The starting design is a 78-residue helical minibinder, modelled against 2-amino-4-hydroxy-6-hydroxymethyldihydropteridine pyrophosphokinase from Oceanospirillaceae, an enzyme of folate synthesis. All structures and binding effects described here are computed predictions, not experimental results.

Target: MMNYYLIGLGSNIQPERNITMARKEIAQHVDILNHSPVLINPPCGHTFQFTFHNQILLIHSLQTATDLKAVFEAIEVRLGREAKCPERRFKDRPIDIDILTQANTAKDALSTALKETYNQTIMQDWKIATAY

Starting design: QSAAERRFHELTQQQQEVSAEFDASESEADRKRKKAELLALLRQMKEVAEGNEGLRRRVNVKARFLREMYGVDVDEDQ

Co-folded model of the target and the binder:
């Protein structure tokens, strides 16, 4: 059964707070087995003041990927309403929660190639993912 | 949310912290100590899950994960 997932978290609005709150909300619905370090992209010299944080969770759930997507979308909405600046960033979300992969085992989930460069960077630095 | 569920979540947080320390360790002796800490946490989770089928299934998932990734095997002491 494909009950193991990698879940991507991303935030550029109050990212420490929103990533922490997202993990807390997600833990109420699934089993979080481990989480990566947070990747922080500091501003370049001319960039905006908002840094981007990314993190990957290894989870287990008996829910389908479709049901989990609905759960995660509901969390995204709740955290968007609670962010200090939701009205200033109508197009932006304070948090993105994405299903990156699904697998039969934790090791298979951790071994799956990911599409986005920032997620690839996380997997290269994440000790549990590189230890096999 | 029951007291057992609150305790299970607390143990899960502790397990994640010890797992991160194991993963970051450069010392075989320290990794052995962290493995023993993970075993102790798993045993506490099993106790908390007694009489609770939902928690028991969740603890079994963690037991498989900890065995696969850290070599933790609670059954060797039985």
């Amino acid at each position: 059964m494909m009950n193991y997932y990698l879940i991507g978290l991303g935030s550029n609005i109050q990212p420490e707070r929103n990533i922490t709150m997202a993990r807390k909300e997600i833990a109420q619905h699934v089993d979080i087995l481990n989480h990566s370090p947070v990747l922080i992209n500091p501003p370049c010299g001319h960039t905006f003041q908002f840094t981007f944080h990314n993190q990957i969770l290894l989870i287990h759930s008996l829910q389908t990927a479709t049901d989990l997507k609905a759960v995660f979308e509901a969390i995204e909405v709740r955290l968007g309403r609670e962010a200090k600046c939701p009205e200033r960033r109508f197009k932006d979300r304070p948090i993105d929660i994405d299903i990156l992969t699904q697998a039969n085992t934790a090791k298979d989930a951790l071994s799956t190639a990911l599409k986005e460069t920032y997620n690839q960077t996380i997997m290269q630095d994440w000790k549990i993912a590189t230890a096999y | 949310q029951s007291a057992a569920e609150r305790r299970f979540h607390e143990l899960t947080q502790q397990q994640q912290e010890v797992s991160a320390e194991f993963d970051a360790s450069e010392s075989e002796a320290d990794r052995k100590r962290k493995k023993a800490e993970l075993l102790a946490l798993l045993r506490q989770m099993k106790e908390v899950a007694e009489g609770n089928e939902g928690l028991r299934r969740r603890v079994n998932v963690k037991a498989r994960f900890l065995r696969e990734m850290y070599g933790v095997d609670v059954d060797e002491d039985q």

The binder lays its first and third helices against the target's strand from Asp31 to His35 and its surroundings. Binder Gln16 and Lys62 hydrogen-bond to the target's Ile32 backbone, Arg58 pairs with target Asp31, and Tyr70 bonds to target Asn34. Binder Phe65 and Met69 supply nonpolar contact around target Ile128. Below, changed residues belong to the binder and their partners to the target. The reference is the best design so far.

Trial 1 makes p.Gln16Met + p.Asp23Asn. Gln16 bonds to the Ile32 backbone, and Asp23 rests against Lys127 and Ile128. The binder's predicted hold is essentially unchanged, and the starting design remains the reference. Met16 lies along Leu33, Asn34 and His35, while Asn23 meets Ile128 and Ala131. New packing may offset the lost hydrogen bond.

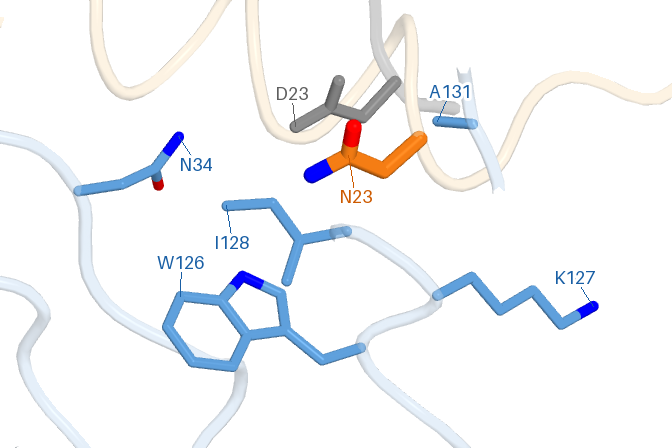
The p.Asp23Asn change near target Lys127, Ile128 and Ala131, with the old side chain gray, the new one orange and target residues blue. Throughout, dashed lines are the polar contacts of just the one model drawn; only those that persist from model to model count as bonds in the text.

Trial 2 makes p.Phe8Tyr + p.Ser19Gln, where Phe8 grazes Asp31 and Ser19 grazes Asn34. The variant is predicted to bind more avidly and becomes the reference. Tyr8 hydrogen-bonds to Asp31 and Gln19 to the Leu33 backbone, while binder Arg58 gains a bond to the Val30 backbone. The added hydroxyl and the longer amide both seem to reach polar partners, so neither can take sole credit.

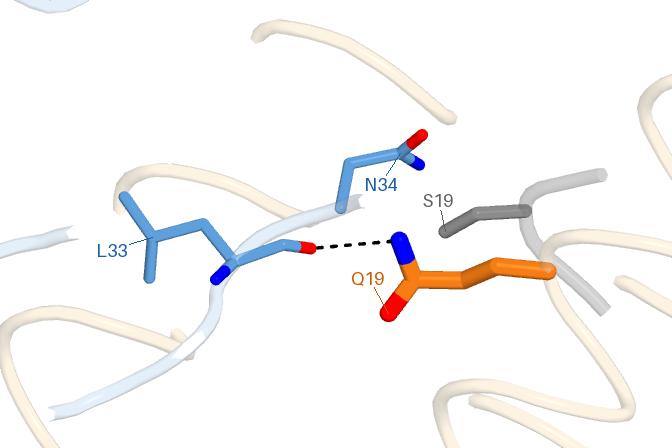
The p.Ser19Gln change beside target Leu33 and Asn34.

Trial 3 makes p.Arg58Tyr + p.Arg64His. Arg58 holds Asp31 and the Val30 backbone, and Arg64 bonds to Tyr4. Predicted binding is reduced, and the pair is dropped. Tyr58 still leans on Asp31 but has no salt bridge or backbone bond, and His64 has no lasting partner. Losing positive charge beside an aspartate is a plausible cost, though the loss at 64 may contribute.

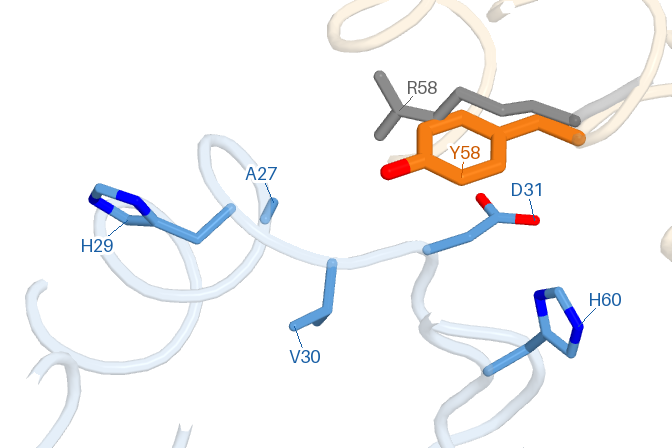
The p.Arg58Tyr change among target Ala27, Val30, Asp31 and His60.

Trial 4 makes p.Gln19Ser + p.Glu76Asp. Gln19 bonds to the Leu33 backbone, while Glu76, in a loop, has no regular partner. The modelled hold loosens, so the reference stands. Ser19 only brushes Asn34, Asp76 remains free, and binder Arg58 loses its Val30 bond. Serine is probably too short to reach the strand's backbone.

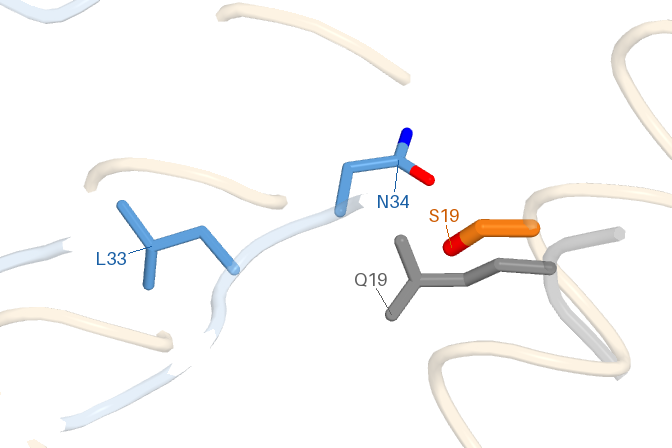
The p.Gln19Ser change beside target Leu33 and Asn34.

Trial 5 makes p.Gln19Ala + p.Met69Ile, replacing the glutamine bonded to Leu33 and a methionine resting on Ile128 and Tyr132. The variant is expected to bind far less avidly and is discarded. Ala19 cannot make the side-chain bond. Ile69 keeps methionine's partners, but binder Asp23, Arg58 and Phe65 all lose contacts. Branched isoleucine may shift how the helix sits, compounding the loss at 19.

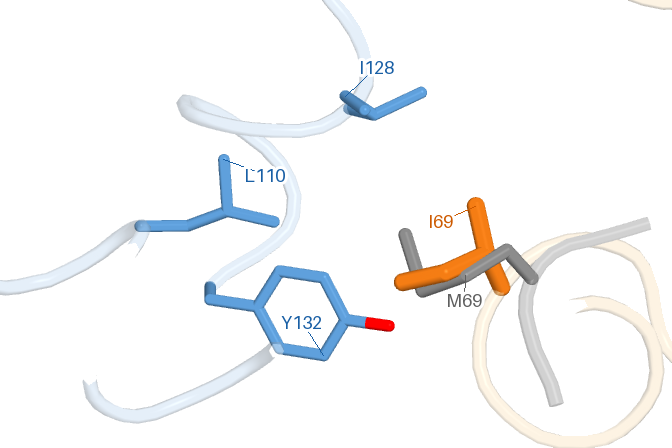
The p.Met69Ile change near target Leu110, Ile128 and Tyr132.

Trial 6 makes p.Gln13Glu alone, at a residue in faint contact with Lys24. Predicted binding improves, and Glu13 is carried forward. Its contact with Lys24 remains faint, while binder Gln16 gains a bond to the His35 backbone. Attraction between carboxylate and lysine could explain the gain, although no salt bridge appears in this model.

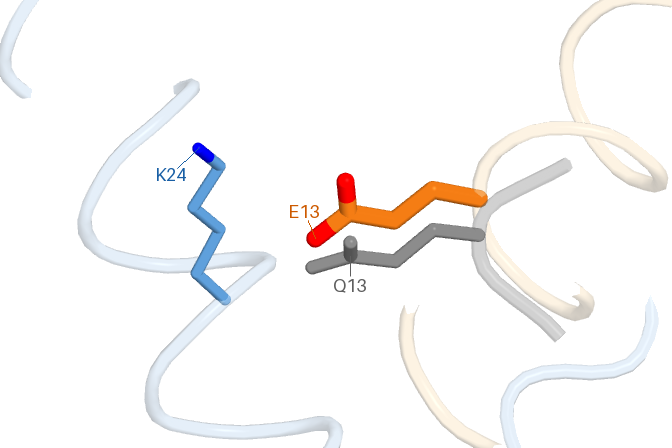
The p.Gln13Glu change near target Lys24.

Trial 7 makes p.Tyr8Phe + p.Glu13Lys. In the current reference, Tyr8 only skims Asp31 and Glu13 skims Lys24. The computed hold loosens, and neither change is kept. Both new residues are out of regular contact, and binder His9, Gln16 and Arg58 lose interactions. Lys13 may be repelled by Lys24, but the missing hydroxyl at 8 could also matter.

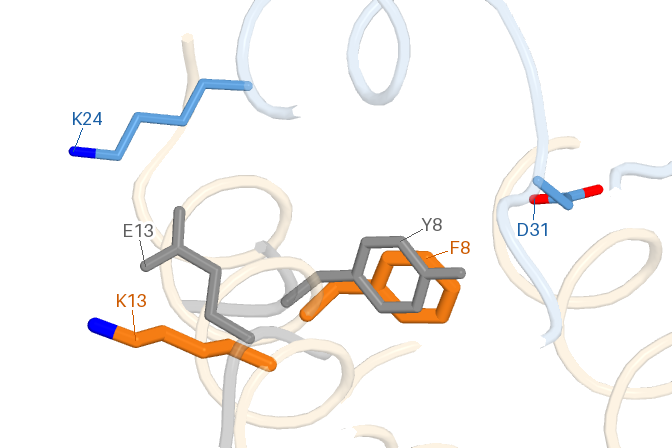
The p.Tyr8Phe + p.Glu13Lys changes with target Asp31 and Lys24.

Trial 8 makes p.Asp23Glu, lengthening an acid that lies against Lys127. The variant is predicted to bind about as well as the reference, which stays. Glu23 adds a backbone hydrogen bond with Lys127 and reaches Ile128. Binder Gln16 loses its His35 bond and Met69 leaves Tyr132, so gains and losses may cancel.

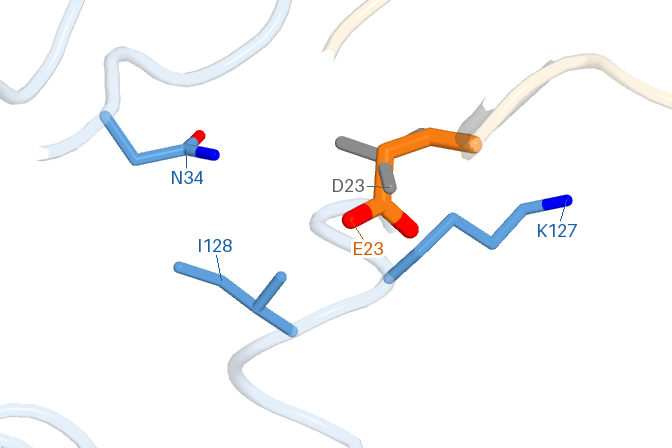
The p.Asp23Glu change near target Asn34, Lys127 and Ile128.

Trial 9 makes p.Gln19Ser + p.Tyr70Phe, at residues bonded to the Leu33 backbone and to Asn34, respectively. Predicted binding is sharply reduced, and the pair is rejected. Ser19 hardly reaches Asn34, Phe70 settles against Ile128, and binder Gln16 loses its Leu33 and His35 bonds. The drop exceeds that with Ser19 in trial 4, suggesting that the Tyr70 hydroxyl matters in its own right.

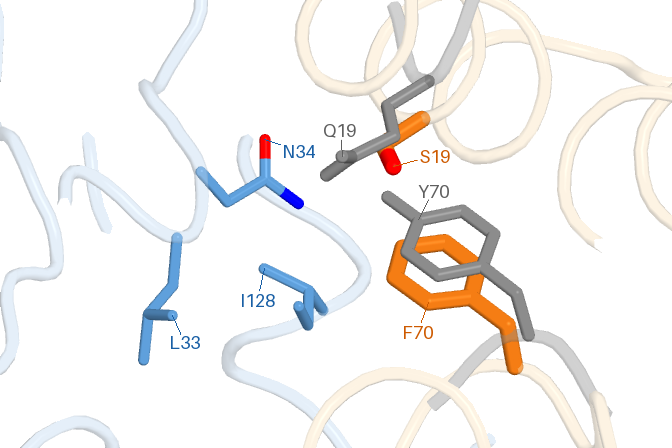
The p.Gln19Ser + p.Tyr70Phe changes with target Leu33, Asn34 and Ile128.

Trial 10 makes p.Arg58Lys + p.Met69Phe. Arg58 engages Asp31 and the backbones of Ala27 and Val30, while Met69 lies on Ile128 and Tyr132. The modelled hold is about the same, and the reference stays. Lys58 keeps the charge but only grazes Asp31. Phe69 retains methionine's partners and adds Ala106 and Leu110, so broader nonpolar contact may compensate for arginine's lost bonds.

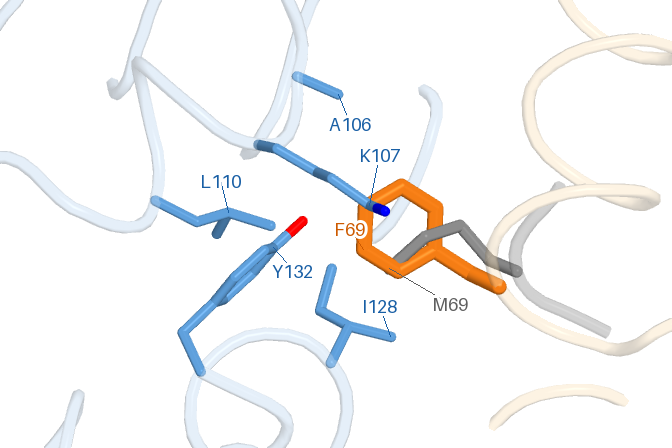
The p.Met69Phe change among target Ala106, Leu110, Ile128 and Tyr132.

Trial 11 makes p.Gln16Ser, shortening a residue bonded to the backbones of Ile32, Leu33 and His35. The variant is expected to bind about as avidly as the reference and is not adopted. Ser16 keeps only slight contact with His35. The contacts do not explain this tolerance, but those bonds seem to matter less than their appearance suggests.

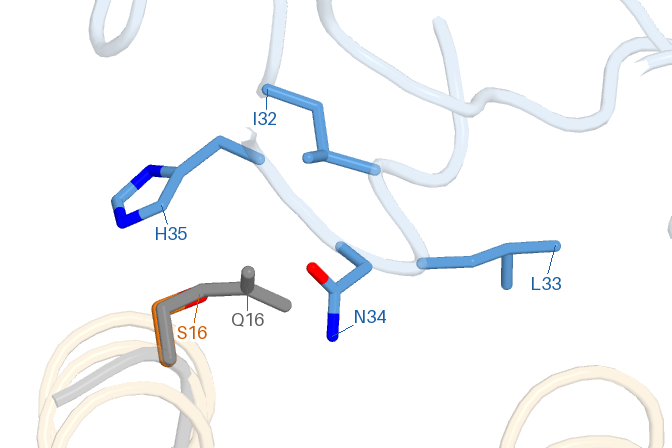
The p.Gln16Ser change along target Ile32 to His35.

Trial 12 makes p.His9Met + p.Glu68Trp. His9 rests on Gln28, and Glu68 just reaches Tyr132. Predicted binding is essentially unchanged, so neither is kept. Met9 shifts to Ala27, Trp68 spreads over Ala106, Lys107 and Leu110, and binder Gln16 loses its His35 bond. The tryptophan's extra contact either adds little or offsets a cost at 9.

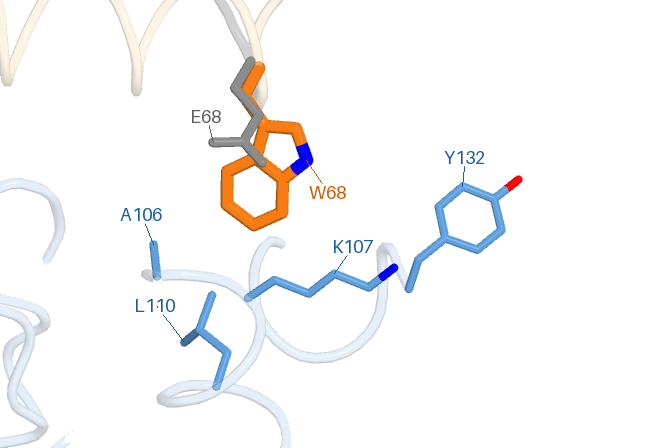
The p.Glu68Trp change near target Ala106, Lys107 and Leu110.

Trial 13 makes p.His9Gln alone, replacing the ring that lies against Gln28. The computed hold loosens, and histidine stays. Gln9 merely brushes Ala27, and binder Arg58 loses its bond to that residue's backbone. A flexible amide may support this edge of the interface less well than the ring.

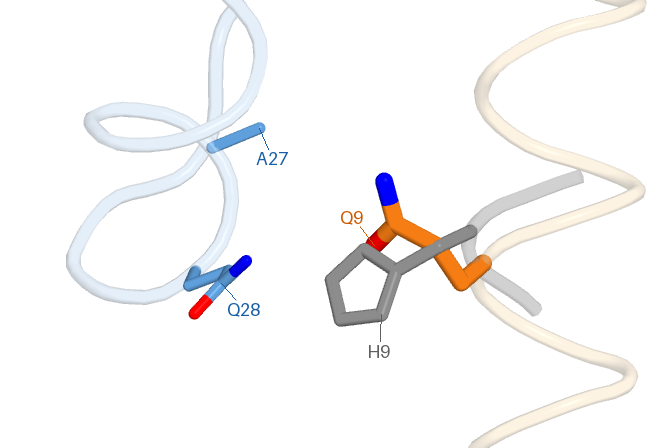
The p.His9Gln change beside target Ala27 and Gln28.

Trial 14 makes p.Thr12Asn + p.Lys62Ile. Thr12 has no regular partner, and Lys62 bonds to the Ile32 backbone. The variant is predicted to bind more avidly and becomes the reference. Asn12 and Ile62 touch Ile32 and Leu33 only lightly. Elsewhere on the binder, Glu13 forms a salt bridge with Lys24, Gln19 adds a bond to Asn34, and Gln16 gives up its backbone bonds while settling against Ile32. The benefit probably comes from this rearrangement and cannot be assigned to either change.

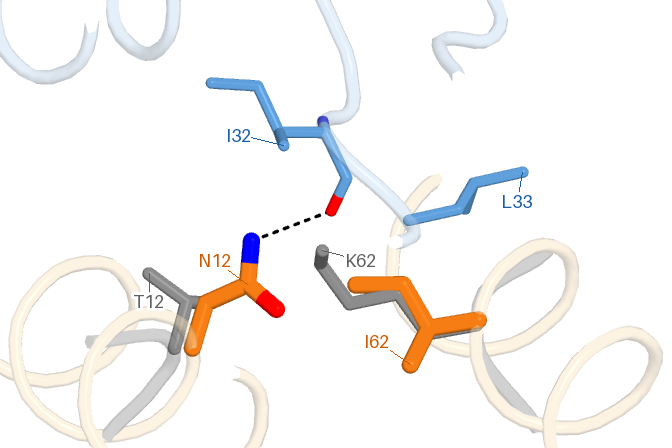
The p.Thr12Asn + p.Lys62Ile changes beside target Ile32 and Leu33.

Trial 15 makes p.Asp23Glu + p.Arg56Glu. Asp23 now contacts and hydrogen-bonds with both Lys127 and Tyr132, while Arg56 has no lasting partner. Predicted binding is reduced, and the pair is dropped. Glu23 keeps the backbone bond with Lys127 but trades Tyr132 for Asn34, and Glu56 stays free. Binder Gln19 loses Asn34, and Phe22 and Tyr70 lose Tyr132. The longer acid, tolerated in trial 8, may disturb this newer arrangement, though the charge reversal at 56 could also be responsible.

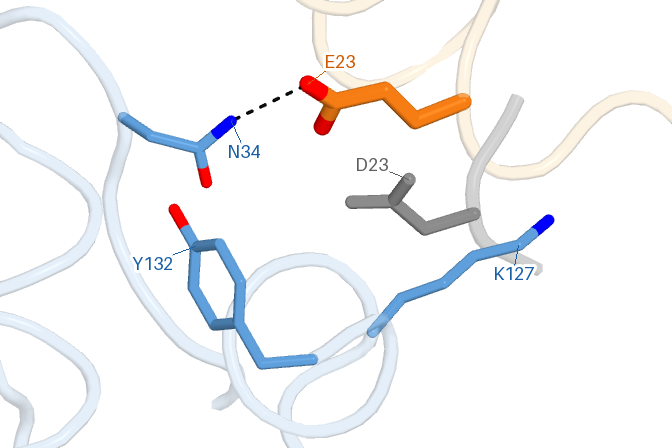
The p.Asp23Glu change near target Asn34, Lys127 and Tyr132.

Trial 16 makes p.Asp30Glu at a second-helix position with no regular target contact. The modelled hold is unchanged, and the reference stands. Glu30 finds no partner either, as expected for a conservative swap away from the interface.

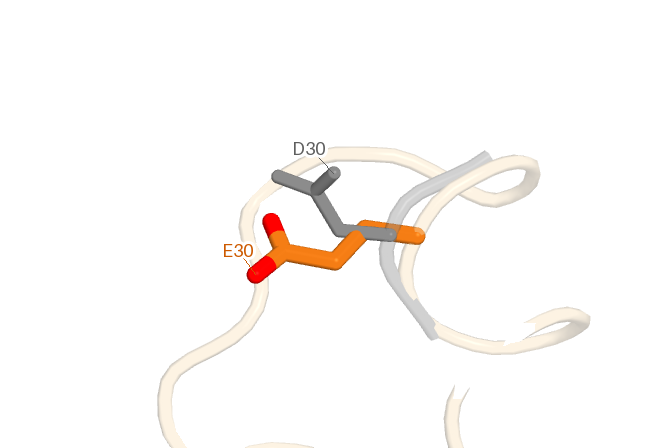
The p.Asp30Glu change, with no target residue close enough to draw.

Trial 17 makes p.His9Asn, where histidine still rests on Gln28. The variant is expected to bind less avidly and is not kept. Asn9 only skims Ala27, binder Gln1 loses its bond to Gln28, and binder Arg58 loses its Ala27 and Val30 backbone bonds. As with glutamine, an amide seems unable to maintain the surrounding contacts.

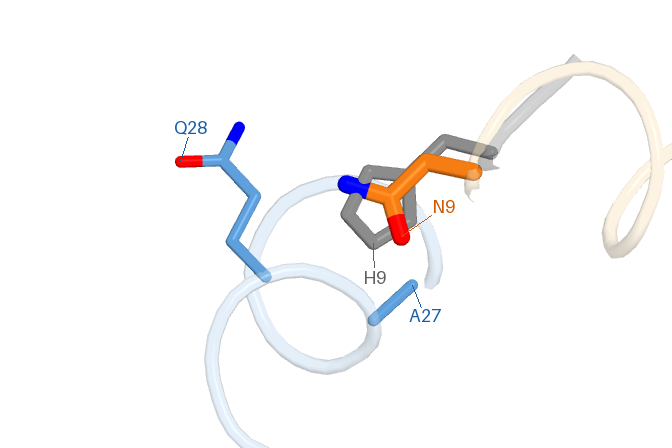
The p.His9Asn change beside target Ala27 and Gln28.

The best design overall comes from trial 14 and carries p.Phe8Tyr + p.Thr12Asn + p.Gln13Glu + p.Ser19Gln + p.Lys62Ile. It is predicted to bind far better than the starting design, with a confidently modelled interface.

Final design: QSAAERRYHELNEQQQEVQAEFDASESEADRKRKKAELLALLRQMKEVAEGNEGLRRRVNVIARFLREMYGVDVDEDQ

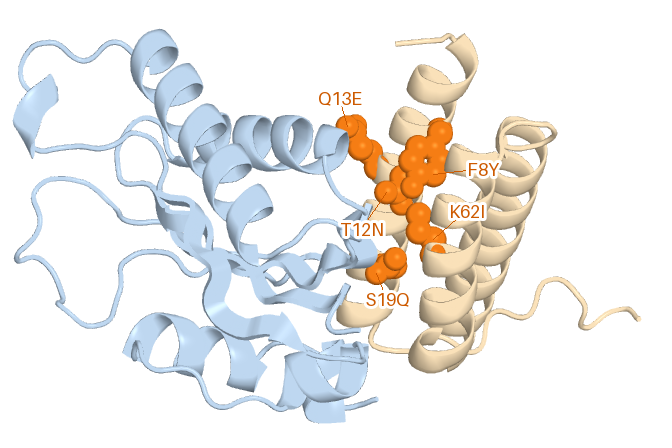
The whole final complex, with the target pale blue, the binder pale orange and side chains that differ from the start as orange spheres.

The predictions favor a binder that meets the target's Asp31 to His35 strand with polar groups long enough to reach it. That means glutamine at binder position 19 for the Leu33 backbone and Asn34, tyrosine at 70 for Asn34, and positive charge at 58 facing Asp31, with arginine making the fuller contacts. They also favor an acid at 13 opposite target Lys24, histidine at 9 against target Gln28, and aspartate at 23 beside target Lys127 and Tyr132. Binder Val61, Phe65 and Met69 provide the nonpolar seat, covering target His60, Leu33, Leu58, Ile128 and Tyr132, and phenylalanine may also suit 69. Tyr8, Asn12 and Ile62 are worth retaining, although each arrives in a pair. Position 16 is tolerant, and extra bulk at 68 shows no clear benefit.

The changes to avoid are short side chains at 19 and amides at 9. Evidence from paired changes also argues against phenylalanine at 70, isoleucine at 69, tyrosine at 58 and lysine at 13.